# Fitting a nanobody to the helical face of an Hpt domain

Let's begin with the surface this nanobody covered: a largely helical face of an Hpt domain protein from Comamonadaceae. Phenylalanine, leucine, valine and proline formed a hydrophobic patch beside a glycine, with polar and charged residues around it. All the structures and binding effects I describe were predicted by computation, and none was measured.

The target: MSQTPQPIYLSIERAMEFIGDANGVLSLLKTLQQTLSDDLPRLQELLDKGEVYAANRILHQLKGFTPVFCVDSLVELVVQVEGMSKHAEASELRTAYAQLSPQLEALRQEVLDHLSRHSAA

The starting nanobody: DVQLVESGGGLVQAGGSLRLSCAASGFTVDDNYMYWGRQAPGKGREWVSFILAYTDLTAYASSVKGRFTISRDNAKNTLYLQMNNLKPEDTALYYCAKVELRGGIPYIDSWGQGTQVTVSS

Numbering runs sequentially along each chain. Every substitution was in the binder, and each trial began from the best design so far, the incumbent, and was compared with it.

## Trial 1: Phe50Tyr, Ala53Leu and Tyr54Asn

We start in CDR2. Phe50 rested on target Phe18, Ala53 grazed Gly64, and Tyr54 covered the target's His60, Lys63 and Gly64. The set was computed to be strongly unfavorable. No reliable pose emerged, so crowding by the larger Leu53 is only a guess.

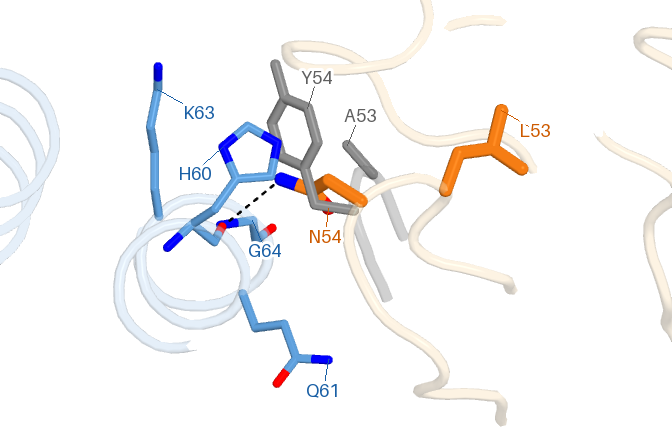
Tyr54Asn and Ala53Leu, old side chains gray and new ones orange, with target His60, Lys63 and Gly64 in blue. Here and below, any dashes link polar atoms that lie close in one sampled model; the description keeps to bonds found in a majority of the models.

## Trial 2: Tyr54Asn, Leu101Ile and Ile105Lys

Tyr54 still lay across target His60, Lys63 and Gly64. In CDR3, Leu101 touched target Phe18 and Pro67, while Ile105 had no steady partner. The modelled interaction got stronger, and all three were kept.

Asn54 hydrogen-bonded to His60, Ile101 added target Val68, and Lys105 brushed target Glu17. A polar partner for histidine and broader hydrophobic packing may both have helped.

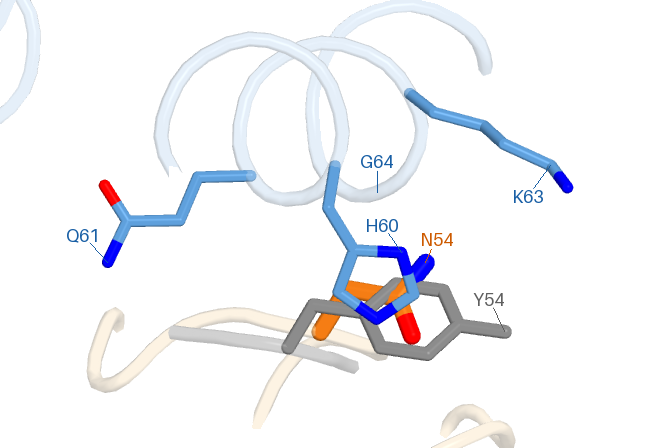
Tyr54Asn beside target His60, Gln61, Lys63 and Gly64.

## Trial 3: Asp31Ser, Leu57Ile and Val99Thr

Binder Asp31 and Val99 grazed target His60 and Phe18 respectively, and Leu57 sat against target Thr31 and Phe65. This combination was computed to be unfavorable. Ile57 kept those partners and Thr99 settled onto Phe18, but binder Leu52 and Ile101 lost target Val68. Perhaps branching near the backbone at 57 displaced its neighbors.

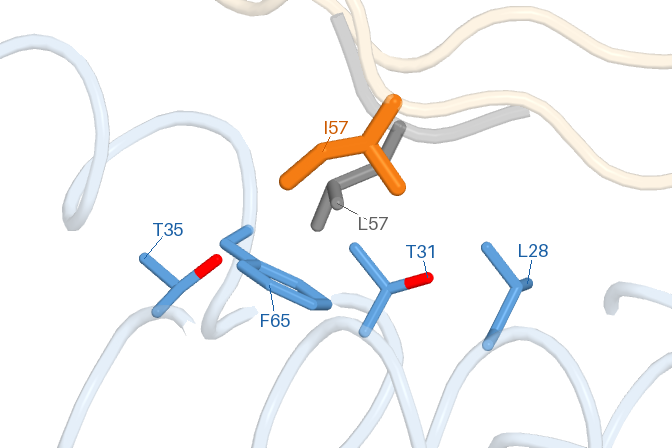
Leu57Ile with target Leu28, Thr31 and Phe65.

## Trial 4: Tyr33Trp, Ala53Asp and Pro106Thr

Consider CDR1's Tyr33, which touched target Phe18, Gly64 and Val68 and hydrogen-bonded to the glycine's backbone. Ala53 skimmed target Gly64 and Phe65; Pro106 met target Glu17 and Phe18. The modelled interaction got much weaker, with no dependable pose. Tryptophan lacks tyrosine's hydroxyl, and aspartate brought charge toward a hydrophobic surface; either could have mattered.

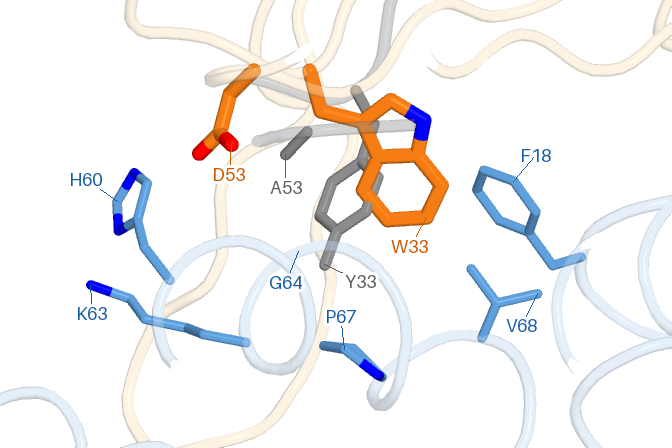
Tyr33Trp and Ala53Asp with target Phe18, Gly64 and Val68.

## Trial 5: Ile101Phe and Lys105Ile

Ile101 nestled against target Phe18, Pro67 and Val68, and Lys105 just reached target Glu17. The pair was computed to be highly unfavorable. Both positions kept their partners, though binder Asn54 lost target Gly64. The contacts explain little; ring bulk or lost charge might have been responsible.

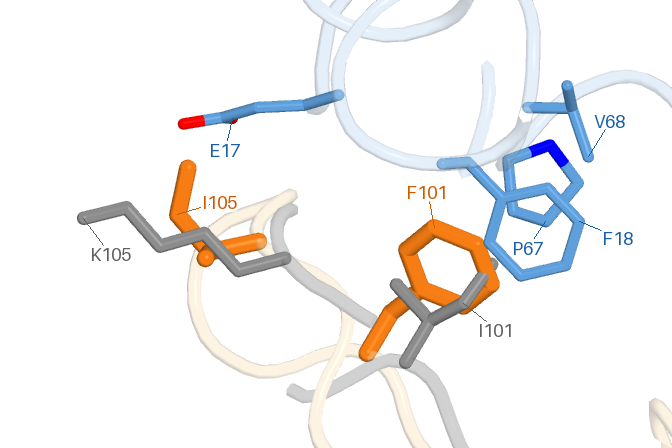
Ile101Phe and Lys105Ile with target Glu17, Phe18, Pro67 and Val68.

## Trial 6: Asp31Leu, Tyr33Ser and Pro106Gln

Asp31 lay near target His60, Tyr33 bonded to target Gly64, and Pro106 leaned on target Glu17 and Phe18. The result was a far weaker modelled interaction. The binder could not be placed confidently, plausibly because serine is too short to replace tyrosine's packing.

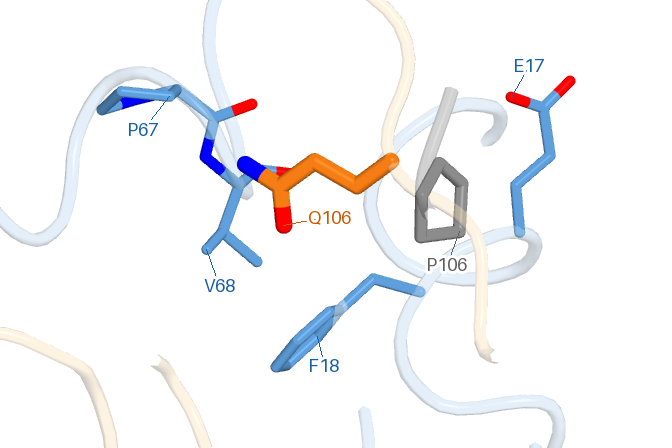
Pro106Gln near target Glu17 and Phe18.

## Trial 7: Asp30Glu and Leu57Met

Asp30 only brushed target His60, while Leu57 contacted target Thr31 and Phe65. These substitutions were computed to be favorable and entered the incumbent.

Glu30 hydrogen-bonded to His60, and Met57 added target Leu28 and Leu32, although binder Lys65 lost a hydrogen bond to target Ser27. Extra reach probably helped, with flexible methionine suiting a hydrophobic surface between helices.

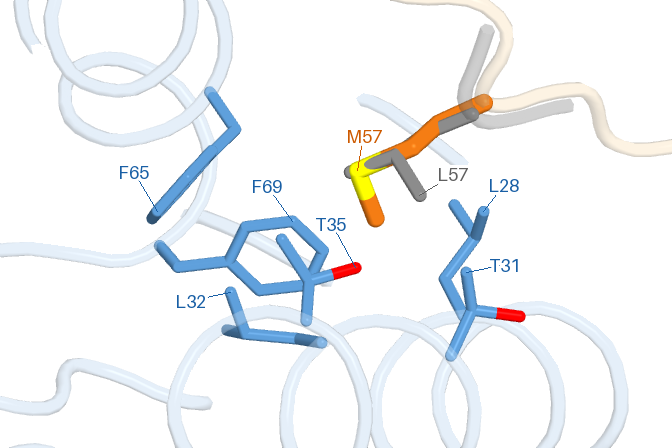
Leu57Met among target Leu28, Thr31, Leu32 and Phe65.

## Trial 8: Phe50Val, Thr58Val and Ile108Val

Phe50 now covered target Phe18 and Ile19, Thr58 grazed target Leu28, and Ile108 made no lasting contact. With three valines, the modelled interaction got stronger, and all were carried forward.

Val50 retained only Phe18, contacts at 58 and 108 were unchanged, and binder Leu52 gained Leu28. Less bulk at 50 may have let CDR2 settle closer.

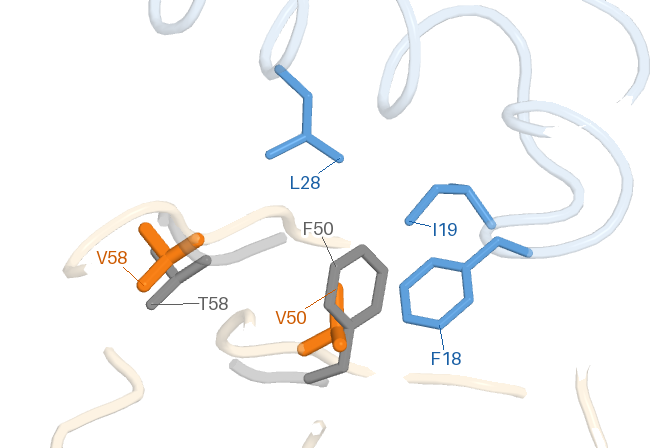
Phe50Val and Thr58Val with target Phe18, Ile19 and Leu28.

## Trial 9: Val58Lys and Lys105Tyr

Val58 skimmed target Leu28, and in this incumbent Lys105 formed a salt bridge with target Glu17. The modelled interaction weakened. Lys58 remained peripheral, while Tyr105 lay against Glu17 without pairing its charge, a likely cost.

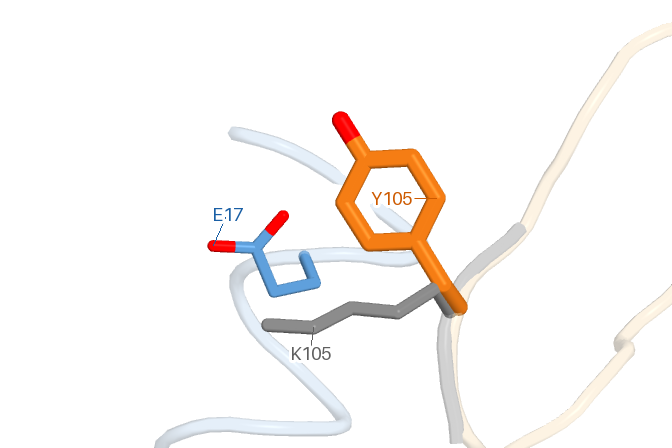
Lys105Tyr beside target Glu17.

## Trial 10: Asn54Gln and Pro106Tyr

Recall that Asn54 hydrogen-bonded to target His60 and touched Gly64, while Pro106 met target Glu17 and Phe18. Enlarging both was computed to be very unfavorable. Tyr106 kept proline's partners, but Gln54 lost the hydrogen bond and Gly64. An extra methylene may have misplaced the amide.

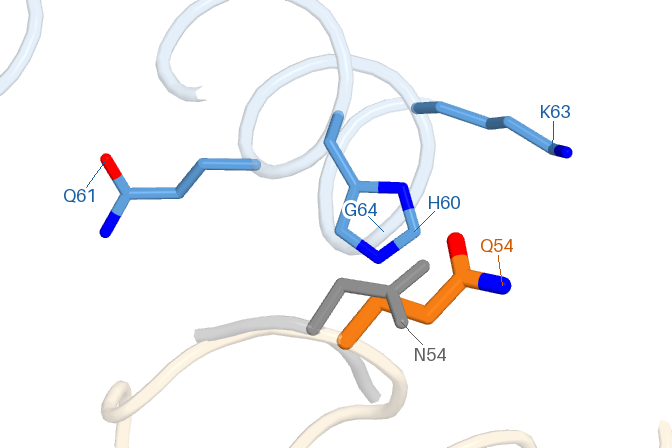
Asn54Gln with target His60 and Gly64.

## Trial 11: Glu30Asp, Met57Leu and Ile101Phe

By now Glu30 had no steady contact. Met57 touched target Thr31, Leu32 and Phe65, and Ile101 target Phe18, Pro67 and Val68. Here the modelled interaction got weaker. Leu57 fell short of Leu32, and although Phe101 kept its partners, binder Asn54 again lost target Gly64. Either loss could have contributed.

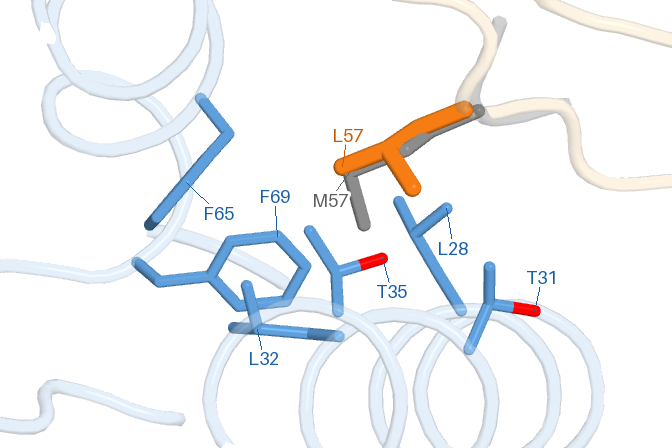
Met57Leu with target Thr31, Leu32 and Phe65.

## Trial 12: Asp31Ser, Gly104Arg and Pro106Val

Asp31 grazed target His60, Gly104 skirted target Arg14, Glu17 and Asp72, and Pro106 rested on target Glu17 and Phe18. The modelled interaction was essentially unchanged, so the incumbent stayed.

Val106 preserved proline's contacts. Arg104 approached the like-charged Arg14, a cost perhaps offset by a new hydrogen bond from binder Asn54 to His60's backbone.

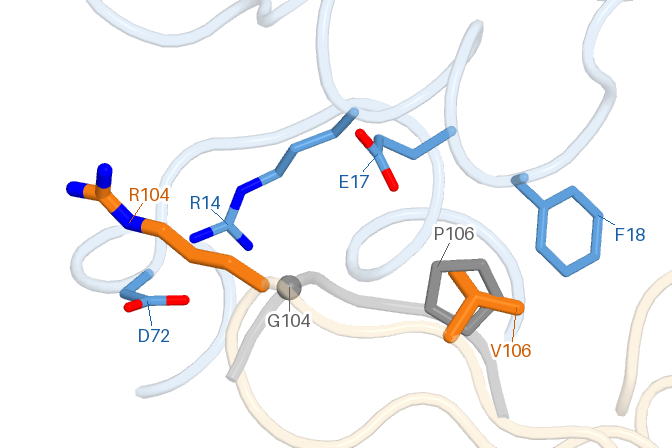
Pro106Val and Gly104Arg with target Arg14, Glu17, Phe18 and Asp72.

## Trial 13: Thr55Ile, Ile101Tyr and Gly103Pro

Thr55 lay along target Gln61, Gly64 and Phe65, Ile101 on target Phe18, Pro67 and Val68, and Gly103 near target Arg14. The trio was computed to be unfavorable. Ile55 lost Gly64, Tyr101 lost Val68, and Pro103 made only glancing contacts. The larger side chains apparently fitted less closely.

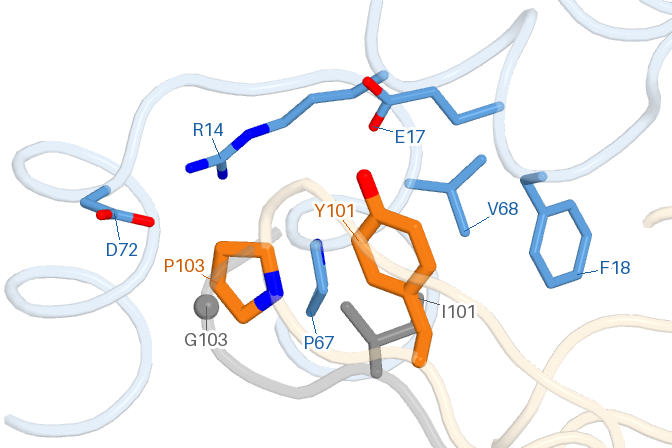
Ile101Tyr and Gly103Pro with target Arg14, Phe18, Pro67 and Val68.

## Trial 14: Met57Ile, Ile101Gly and Lys105Ile

Met57 reached target Leu32, Ile101 covered the patch around target Pro67, and Lys105 paired with target Glu17. The modelled interaction weakened sharply. Ile57 missed Leu32, and neither Gly101 nor Ile105 held a steady contact. Losses of packing and charge pairing probably added up.

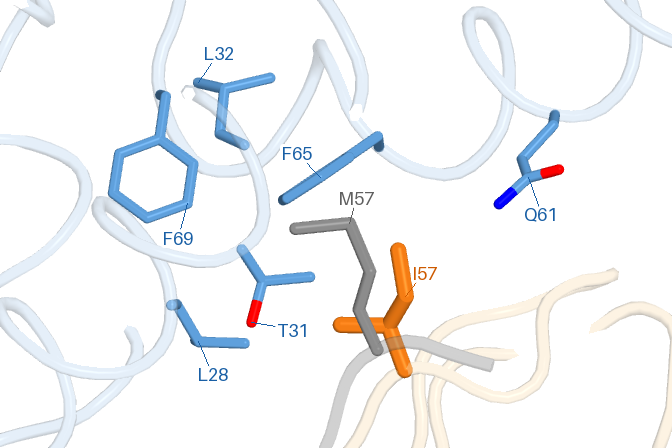
Met57Ile with target Thr31, Leu32 and Phe65.

## Trial 15: Leu52Glu, Asn54Ile and Ala59Val

Leu52 sat among target Leu28, Phe65 and Val68, Asn54 bonded to target His60, and Ala59 touched target Leu28. This set was computed to be markedly unfavorable and gave no trustworthy pose. I suspect the cost of burying glutamate, along with isoleucine's lack of a hydrogen-bonding side chain.

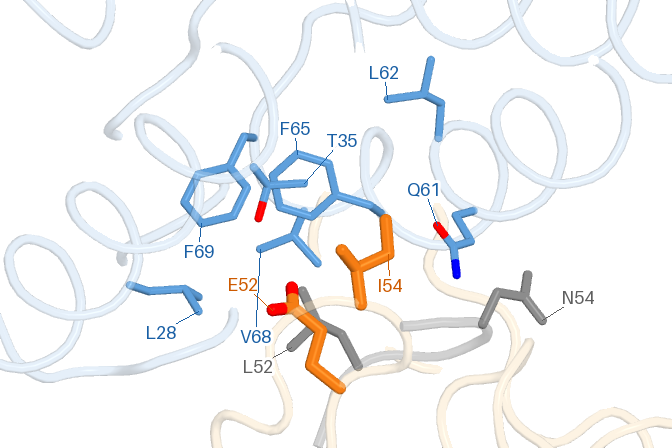
Leu52Glu and Asn54Ile with target Leu28, Gln61, Phe65 and Val68.

## Trial 16: Val50Leu, Val58Ile and Ile101Gly

Val50 and Ile101 shared target Phe18, the latter also touching Pro67 and Val68, while Val58 brushed target Leu28. A much weaker modelled interaction followed. All three new residues made only faint contact, suggesting that the hydrophobic cover around Phe18 had loosened.

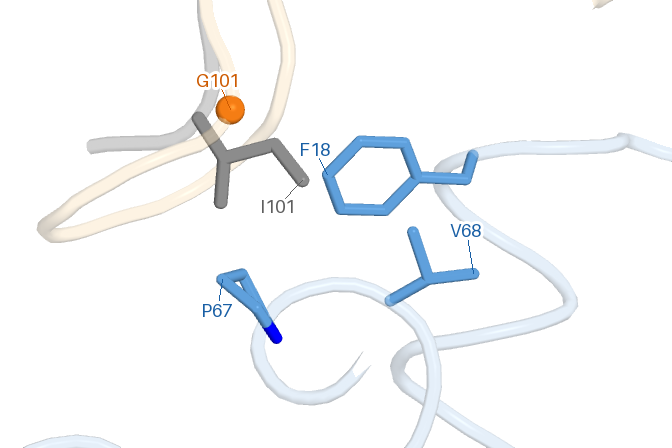
Ile101Gly with target Phe18, Pro67 and Val68.

## Trial 17: Asn54Ser, Ala59Ser and Lys105Asn

Asn54 engaged target His60 and Gly64, Ala59 target Leu28, and Lys105 target Glu17. Together the substitutions were computed to be unfavorable. Ser54 kept the hydrogen bond but lost Gly64, Ser59 kept Leu28, and Asn105 let go of Glu17. Thinner packing and the missing salt bridge were both plausible causes.

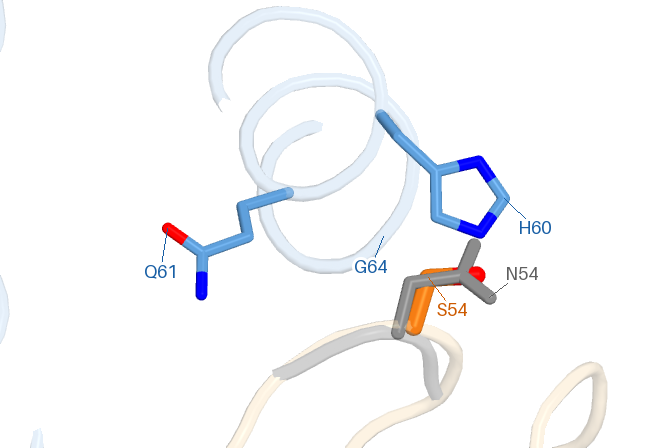
Asn54Ser with target His60, Gln61 and Gly64.

## Trial 18: Leu52Tyr and Gly104Tyr

Leu52 fitted against target Leu28, Phe65 and Val68, while Gly104 hovered by target Arg14, Glu17 and Asp72. The modelled interaction got far weaker.

Tyr52 traded Val68 for target Phe69. Tyr104 made a backbone hydrogen bond to Arg14 and reached target Val75, Glu76 and Val79. But binder Val50 lost target Phe18, and binder Asn54 and Thr55 lost target Gly64, as though the rings had levered the central interface apart.

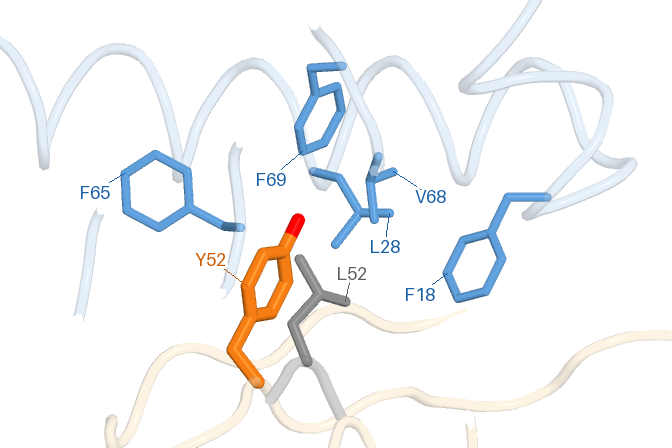
Leu52Tyr with target Leu28, Phe65, Val68 and Phe69.

## What this target wants from a binder

The best design came from trial 8 and carried Asp30Glu, Phe50Val, Tyr54Asn, Leu57Met, Thr58Val, Leu101Ile, Ile105Lys and Ile108Val. Its modelled interaction was far stronger than the starting design's, and its interface was confidently predicted.

Its sequence: DVQLVESGGGLVQAGGSLRLSCAASGFTVEDNYMYWGRQAPGKGREWVSVILANTDMVAYASSVKGRFTISRDNAKNTLYLQMNNLKPEDTALYYCAKVEIRGGKPYVDSWGQGTQVTVSS

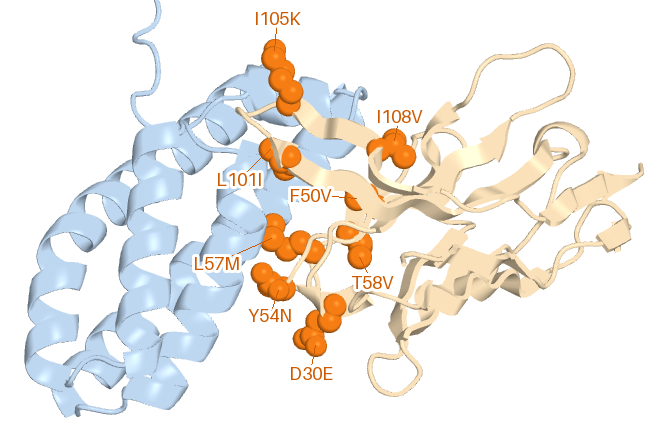
The final complex, target pale blue and binder pale orange, with side chains that differ from the start as orange spheres.

So what should you take away? Substitutions always came in groups, so individual preferences remain inferences. The predictions favored closely fitting hydrophobic side chains: Val50 and Ile101 on target Phe18, Leu52 among target Leu28, Phe65 and Val68, and a long, flexible Met57 reaching target Leu32. Tyr33 stayed bonded to target Gly64, and framework Trp47 stayed against target Ile19. Position 106 seemed to suit compact proline or valine.

At the edges, the predictions favored a short amide at 54 for target His60 and a positive charge at 105 for target Glu17. They disfavored designs that replaced Tyr33, enlarged Ala53, put charge or a ring at 52, or placed glycine or an aromatic at 101. New peripheral contacts did not appear to make up for a disturbed center.